# Nanobody variants against the ENTH domain of At1g03050

The target is the ENTH domain of the putative clathrin assembly protein At1g03050 from Arabidopsis thaliana.

Target sequence: GRSASLSELDVAIVKATRHEEFPAEEKYIREILSLTSYSRSYINACVSTLSRRLNKTKCWTVALKTLILIQRLLGEGDQAYEQEIFFATRRGTRLLNMSDFRDVSRSNSWDYSAFVRTYALYLDERLDFRMQARHGK

Starting nanobody, numbered sequentially along the chain: QLQLVETGGGLVKPGGSLRLSCVVSGFTVSDYLMAWVRQAPGKELEWVSDILPRFGVTYYADSVKGRFTISTDNAKNTLYLQMSSLKPEDTAVYYCARLGPRGGSALDYWGQGTQVTVSS

The predicted pose of the binder on its target:
Amino acid sequence: GRSASLSELDVAIVKATRHEEFPAEEKYIREILSLTSYSRSYINACVSTLSRRLNKTKCWTVALKTLILIQRLLGEGDQAYEQEIFFATRRGTRLLNMSDFRDVSRSNSWDYSAFVRTYALYLDERLDFRMQARHGK
Amino acid sequence: QLQLVETGGGLVKPGGSLRLSCVVSGFTVSDYLMAWVRQAPGKELEWVSDILPRFGVTYYADSVKGRFTISTDNAKNTLYLQMSSLKPEDTAVYYCARLGPRGGSALDYWGQGTQVTVSS
Repeated sequence: GRSASLSELDVAIVKATRHEEFPAEEKYIREILSLTSYSRSYINACVSTLSRRLNKTKCWTVALKTLILIQRLLGEGDQAYEQEIFFATRRGTRLLNMSDFRDVSRSNSWDYSAFVRTYALYLDERLDFRMQARHGK
Repeated sequence: QLQLVETGGGLVKPGGSLRLSCVVSGFTVSDYLMAWVRQAPGKELEWVSDILPRFGVTYYADSVKGRFTISTDNAKNTLYLQMSSLKPEDTAVYYCARLGPRGGSALDYWGQGTQVTVSS
């Protein structure tokens, strides 16, 4: 049912953003894209889960892989993702606003923390540009 | 000292190809998101492409997708932009840049730029 599919979505997101230093398996990304093509409510659920994952993680690999997943959703997913991620960042859960992210787990994790913060800023700036261009100014 | 040096620009006819190179010293190219940005005369900067080599992740602007390919050669510490099917609207100064971990700005180090001119 609908409840089972939302469970599958959360599991796929976790598997696509595991604490490991290599790319997510493509099958999990494709599964997320497939599940969220069902309805706008699945897109909302996906963005909510991504927001919780970014807000709770102290691990740079989980954070970065979540941002990479967001990039894939913006490029390959339903057009509604742009609006939902834009809203979640500015009026919602601060999704792409990671200005205070810090991973202190290892001696060299400081550089990776800064990288995560900058990548999130980059994605938000690019999204803002695309939203303005789409509206014709 | 951090240095990014672009080469490979030049004059090319529409439909032609060029490969831009950005030789990096002072940091390891594979540790950063690296970008190509361009500026046409009288126009705003345009984000062309970027790569996060460690994760094999790339991005392309809609205007260049399918025609341009970004890549790195980690042994040479070099970033590339392979451009094909060039159009007059691709005429611009092309900069390689690094996504910076400090200061809150997206790009913290830039090359001097290389001119690409597409004209009959």

All structures and binding outcomes here are computer predictions, not measurements.

## 1. D50A+Y59E

Problem: What does D50A+Y59E do by removing one acid from the binder's CDR2 and adding another?

Solution: It is predicted to be harmless, with no gain, so the start remains the best design so far. Neither binder is placed reliably on the target, leaving no contacts to interpret.

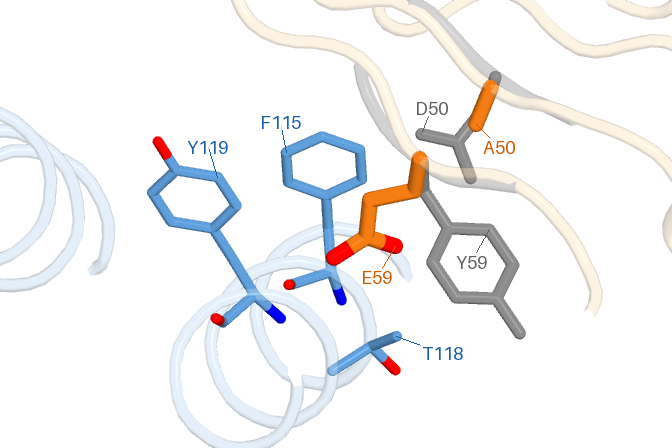
D50A+Y59E with the old binder laid onto the new pose, showing old side chains in gray, new ones in orange and target F115, T118 and Y119 in blue. Only one of the repeated predictions is pictured each time, with dashes for its possible hydrogen bonds; the discussion ignores those that don't recur across predictions.

## 2. D50M+F55I

Problem: How does CDR2 take D50M+F55I, which turns an acid and an aromatic residue into nonpolar chains?

Solution: The pair is predicted to be harmful and is dropped. Losing either the charge or the ring could matter, but the binding geometry is too uncertain to tell.

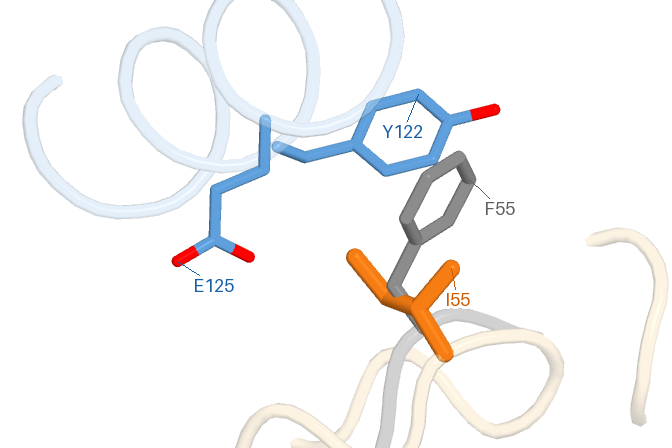
F55I near target Y122 and E125, with the old binder overlaid on the new pose.

## 3. P101R+S105R

Problem: What happens when P101R+S105R puts two arginines into CDR3?

Solution: This variant is predicted to be harmless but no better. The added positive charge leaves the pose unresolved, and the start stays.

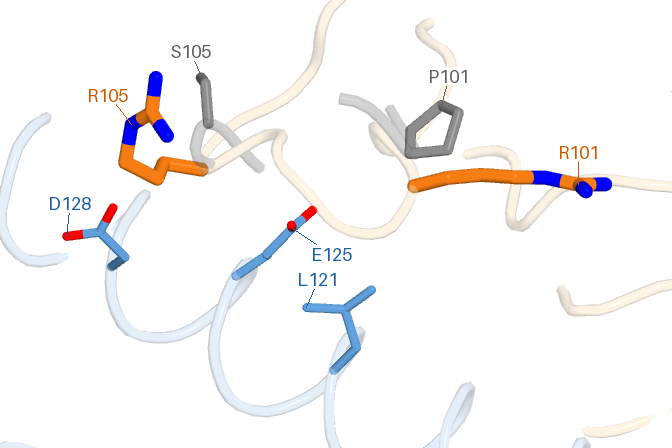
P101R+S105R near target L121, E125 and D128, with the old binder overlaid on the new pose.

## 4. P101G+G104K

Problem: P101G+G104K replaces CDR3's rigid proline with glycine and a nearby glycine with lysine. Does it matter?

Solution: The predicted effect is neutral, and neither substitution is kept. Loop flexibility probably shifts, yet no dependable pose emerges.

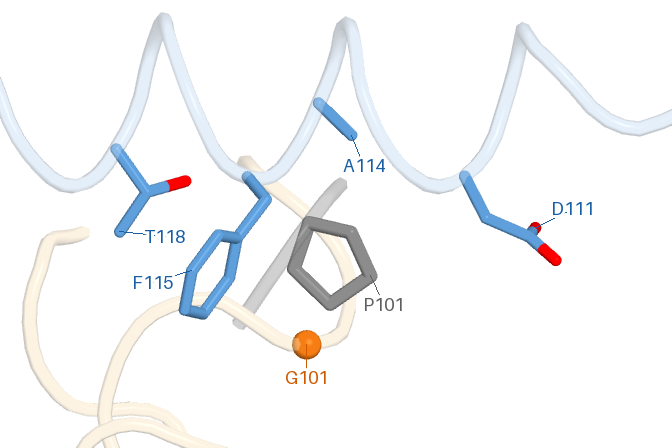
P101G near target D111, A114, F115 and T118.

## 5. L33W+S105T

Problem: How does L33W+S105T fare, with a bulky ring in CDR1 and an extra methyl group in CDR3?

Solution: It is predicted to be harmful and is discarded. Without a trustworthy complex, contacts cannot explain the loss.

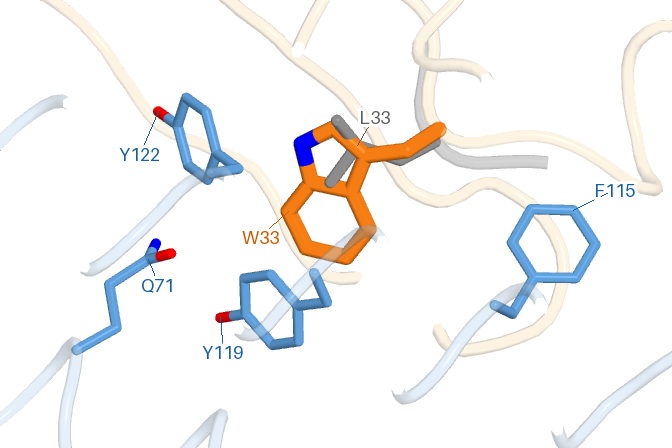
L33W near target Q71, F115, Y119 and Y122.

## 6. T58Q

Problem: What comes of lengthening a polar CDR2 side chain with T58Q?

Solution: Glutamine is predicted to be harmless, without benefit, so threonine stays. Both can form hydrogen bonds, but any target partners are uncertain.

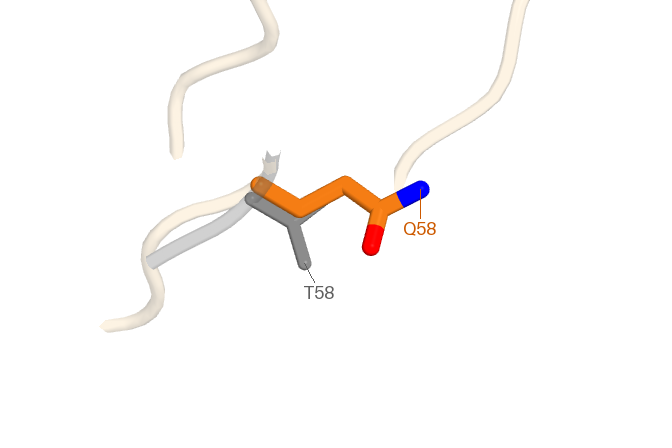
T58Q, with no target residue close enough to draw.

## 7. Y59Q

Problem: What if Y59Q trades a CDR2 aromatic ring for an amide?

Solution: The trade is predicted to be harmless and is not adopted. Like the earlier variant with glutamate here, this one has no settled position on the target.

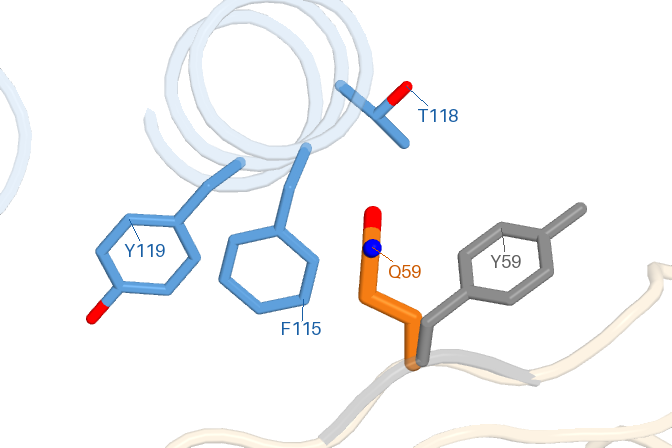
Y59Q near target F115, T118 and Y119, with the old binder overlaid on the new pose.

## 8. R102D+S105R

Problem: R102D+S105R reverses one CDR3 charge and adds an arginine farther along. What follows?

Solution: Predicted binding is about unchanged, and the start is retained. Rearranging these charges does not resolve where the binder sits.

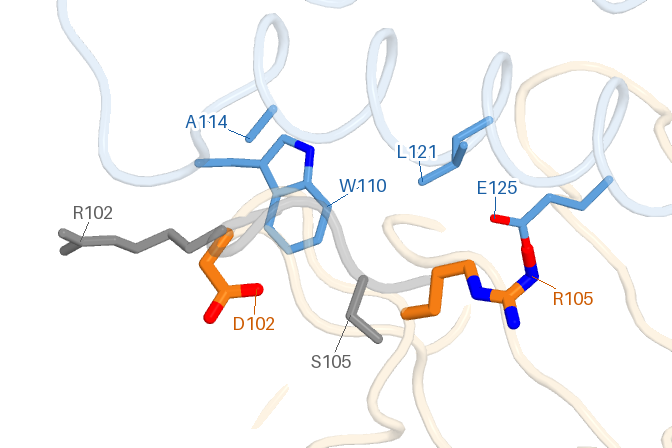
R102D+S105R near target W110, A114, L121 and E125.

## 9. Y59L+R102F

Problem: What is the effect of making CDR2 and CDR3 more hydrophobic with Y59L+R102F?

Solution: Together the substitutions are predicted to be harmful, and both are set aside. The pose is too doubtful to suggest why.

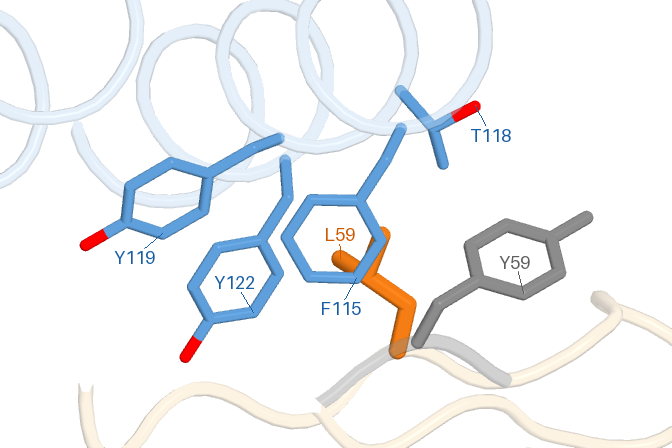
Y59L near target F115, T118, Y119 and Y122, with the old binder overlaid on the new pose.

## 10. L33W+A106I

Problem: How does the binder respond when L33W+A106I enlarges side chains in CDR1 and CDR3?

Solution: This pair is predicted to be harmful and is not kept. Both variants containing L33W lose ground, hinting that tryptophan is too bulky there, though neither isolates it or gives a reliable pose.

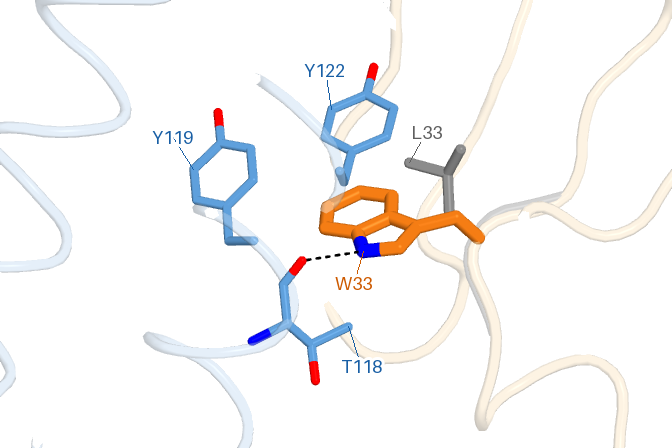
L33W near target T118, Y119 and Y122, with the old binder overlaid on the new pose.

## 11. F55W+P101R

Problem: What does F55W+P101R do, with a larger ring in CDR2 and arginine replacing proline in CDR3?

Solution: It is predicted to be very helpful and becomes the best design so far. A well-defined pose appears, in which binder W55 rests against target loop residues E21, F22 and P23 and helix residues W60, L64, K65 and I68. Binder R101 lies against target D111.

The broad indole ring plausibly anchors the binder by spanning loop and helix. P101R brings no gain in variant 3, which points toward W55, but the two substitutions may depend on each other.

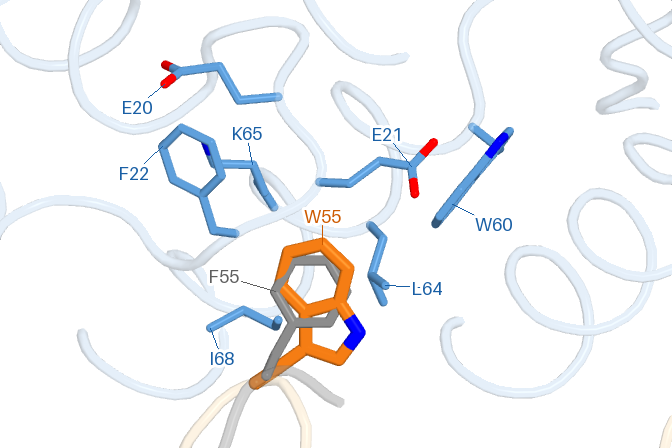
F55W among target E20, E21, F22, W60, L64, K65 and I68.

## 12. V57S+G100A

Problem: Building on F55W+P101R, V57S+G100A adds a hydroxyl to CDR2 and a methyl to CDR3. What results?

Solution: The variant is predicted to be harmless and is not carried forward. Binder V57 nestles against target I68 and Q71, whereas S57 hydrogen-bonds to Q71. Binder G100's backbone hydrogen bond to target T118 fades to a light touch with alanine. Despite new contacts elsewhere, including binder L33 against target F115, gains and losses seem to cancel.

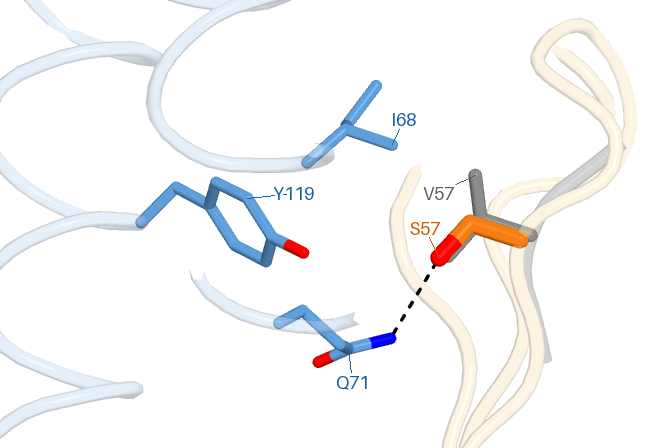
V57S beside target I68, Q71 and Y119.

## 13. V57S+G104K

Problem: What if that serine comes with a CDR3 lysine, as V57S+G104K?

Solution: This too is predicted to be harmless, and the best design so far stands. Binder S57 keeps contact with target I68 and hydrogen-bonds to Q71. Binder G104 only grazes target L121, and K104 only grazes T118 and L121, so lysine probably adds little. A new salt bridge from binder D62 to target R134 brings no evident advantage.

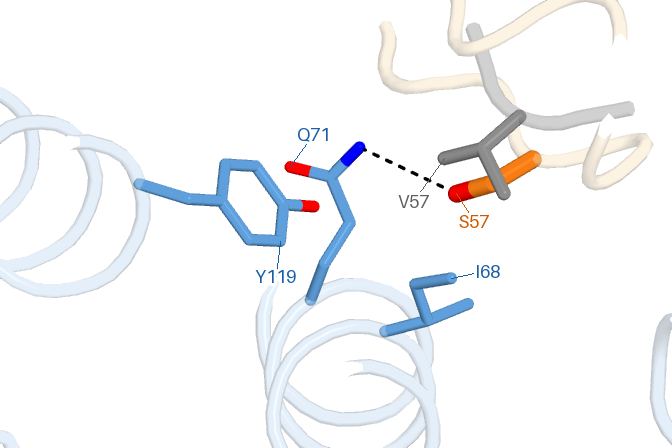
V57S with target I68, Q71 and Y119 nearby.

## 14. R102W

Problem: How does R102W fare, exchanging a CDR3 charge for a large aromatic ring?

Solution: The exchange is predicted to be neutral, so arginine stays. Either side chain merely brushes target T118, suggesting a peripheral position. Contacts gained elsewhere, such as a salt bridge from binder R54 to target E21, do not lift the ranking.

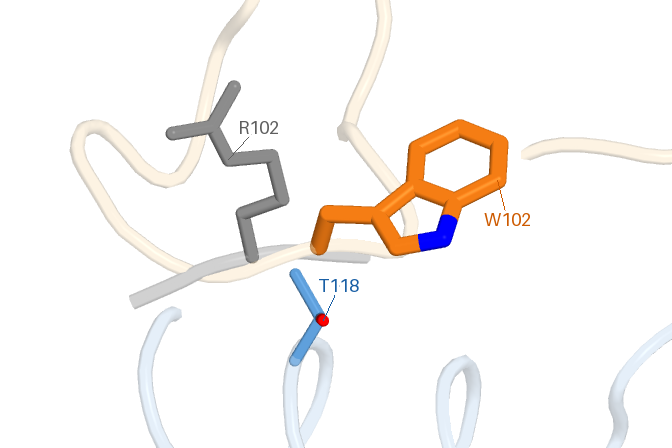
R102W beside target T118.

## 15. G56R+V57S

Problem: G56R+V57S places arginine and serine side by side in CDR2. What is the result?

Solution: The pair is predicted to be helpful and joins the best design so far. Binder G56 has no lasting target contact, while R56 leans on target P23. Binder S57 exchanges valine's packing against target I68 and Q71 for a hydrogen bond to Q71, which also bonds to the backbone of binder T58.

Since the other V57S variants are neutral, arginine's reach to the target loop may make the difference, although G56R is never tested alone.

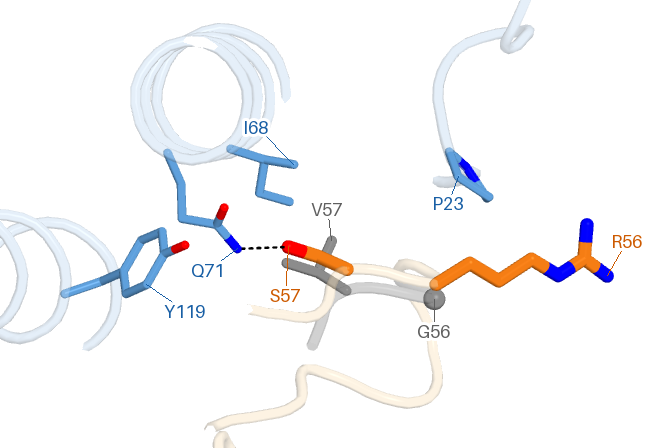
G56R+V57S near target P23, I68, Q71 and Y119.

## 16. S57W+R101T

Problem: What happens when S57W+R101T enlarges a CDR2 side chain and shortens one in CDR3?

Solution: The combination is predicted to be very harmful and is rejected. Beforehand, binder S57 hydrogen-bonds to target Q71 and binder R101 lightly touches target T118; afterward, the binder cannot be placed reliably. Tryptophan may crowd a site that accepts valine and serine, or threonine may lack arginine's reach.

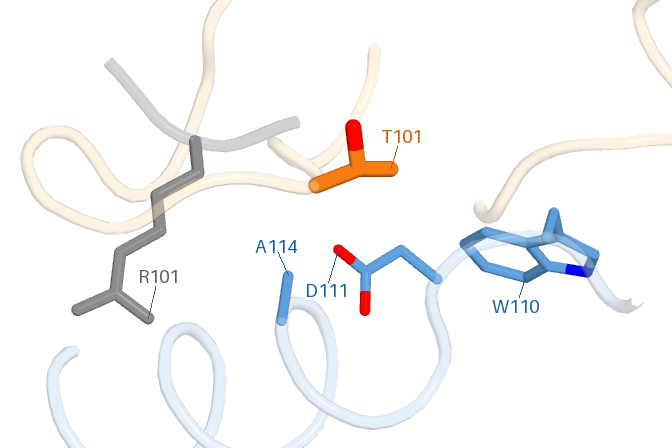
R101T near target W110, D111 and A114, with the old binder overlaid on the new pose.

## 17. A106L

Problem: What does a longer nonpolar side chain, A106L, do in CDR3?

Solution: Leucine is predicted to be helpful, giving a new best design so far. Binder A106 contacts target Y122, while L106 reaches both L121 and Y122. Covering more of this hydrophobic helix surface apparently outweighs losses elsewhere: binder W47 leaves target R126 and F129, and binder D50 loses its salt bridge to target R126. The similar A106I in variant 10 comes with L33W in a different background, so it is not a clean comparison.

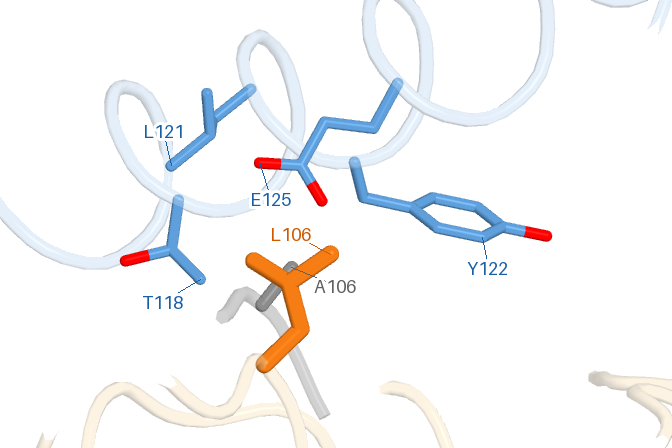
A106L beside target T118, L121, Y122 and E125.

## 18. R54H+R56Y

Problem: How does CDR2 respond when R54H+R56Y replaces two arginines with rings?

Solution: The variant is predicted to be very harmful, so both arginines stay. Binder R54's salt bridge with target E21 gives way to a hydrogen bond from H54 to that residue's backbone. Binder Y56 still meets target P23, but binder S57 and T58 lose their hydrogen bonds to target Q71. The lost charge pairing and disturbed loop probably outweigh the gains, which include a bond from binder D50 to target Q71.

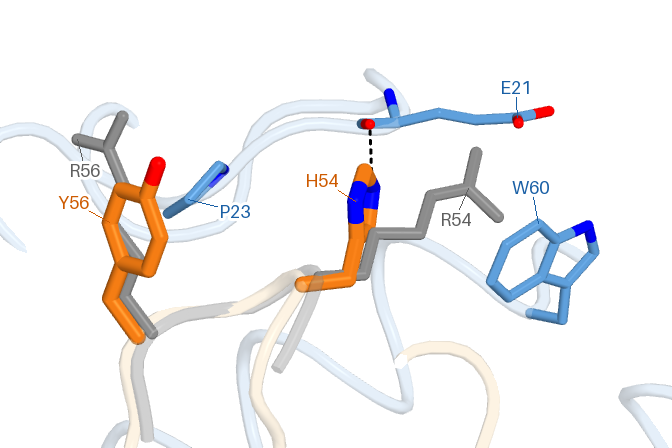
R54H+R56Y near target E21, P23 and W60.

## What the predictions favor

The best design overall carries F55W+G56R+V57S+P101R+A106L. Its interface is confidently modelled, and its predicted binding is far better than the start's.

Final sequence: QLQLVETGGGLVKPGGSLRLSCVVSGFTVSDYLMAWVRQAPGKELEWVSDILPRWRSTYYADSVKGRFTISTDNAKNTLYLQMSSLKPEDTAVYYCARLGRRGGSLLDYWGQGTQVTVSS

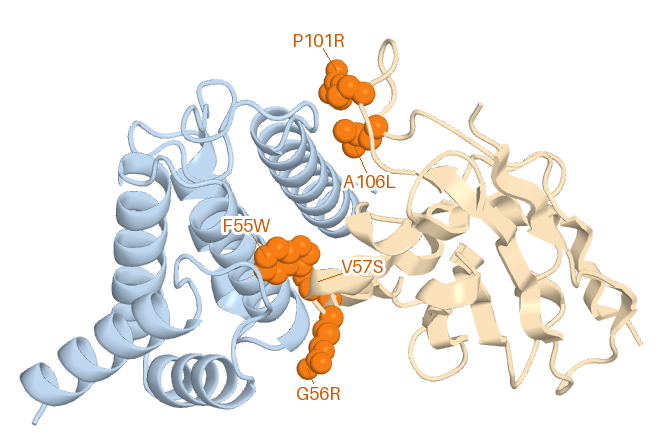
The final complex, with the target pale blue, the binder pale orange and side chains that differ from the start as orange spheres.

In CDR2, the predictions favor a large aromatic residue at 55, bridging the target's E21–P23 loop and the helix bearing L64 and I68. Around it, they favor arginine at 54 to pair with target E21, a long side chain such as arginine at 56 against target P23, and a small residue at 57, where serine and the backbone of binder T58 hydrogen-bond to target Q71.

The target surface formed by F115, T118, Y119, L121 and Y122 suits nonpolar packing, supplied by binder L33, L52, L99 and L106 along with R101. Leucine at 106 is the only gain shown by a lone substitution. Binder W47 and D50 add hydrogen bonds to target Y122, while binder Y32, Y59 and D62 engage target W110, R126 and R130, respectively.

The substitutions tried at binder positions 100, 102 and 104 offer no predicted gain. The predictions argue against tryptophan at 33 or 57 and against replacing both arginines at 54 and 56, though each of these warnings rests on paired substitutions.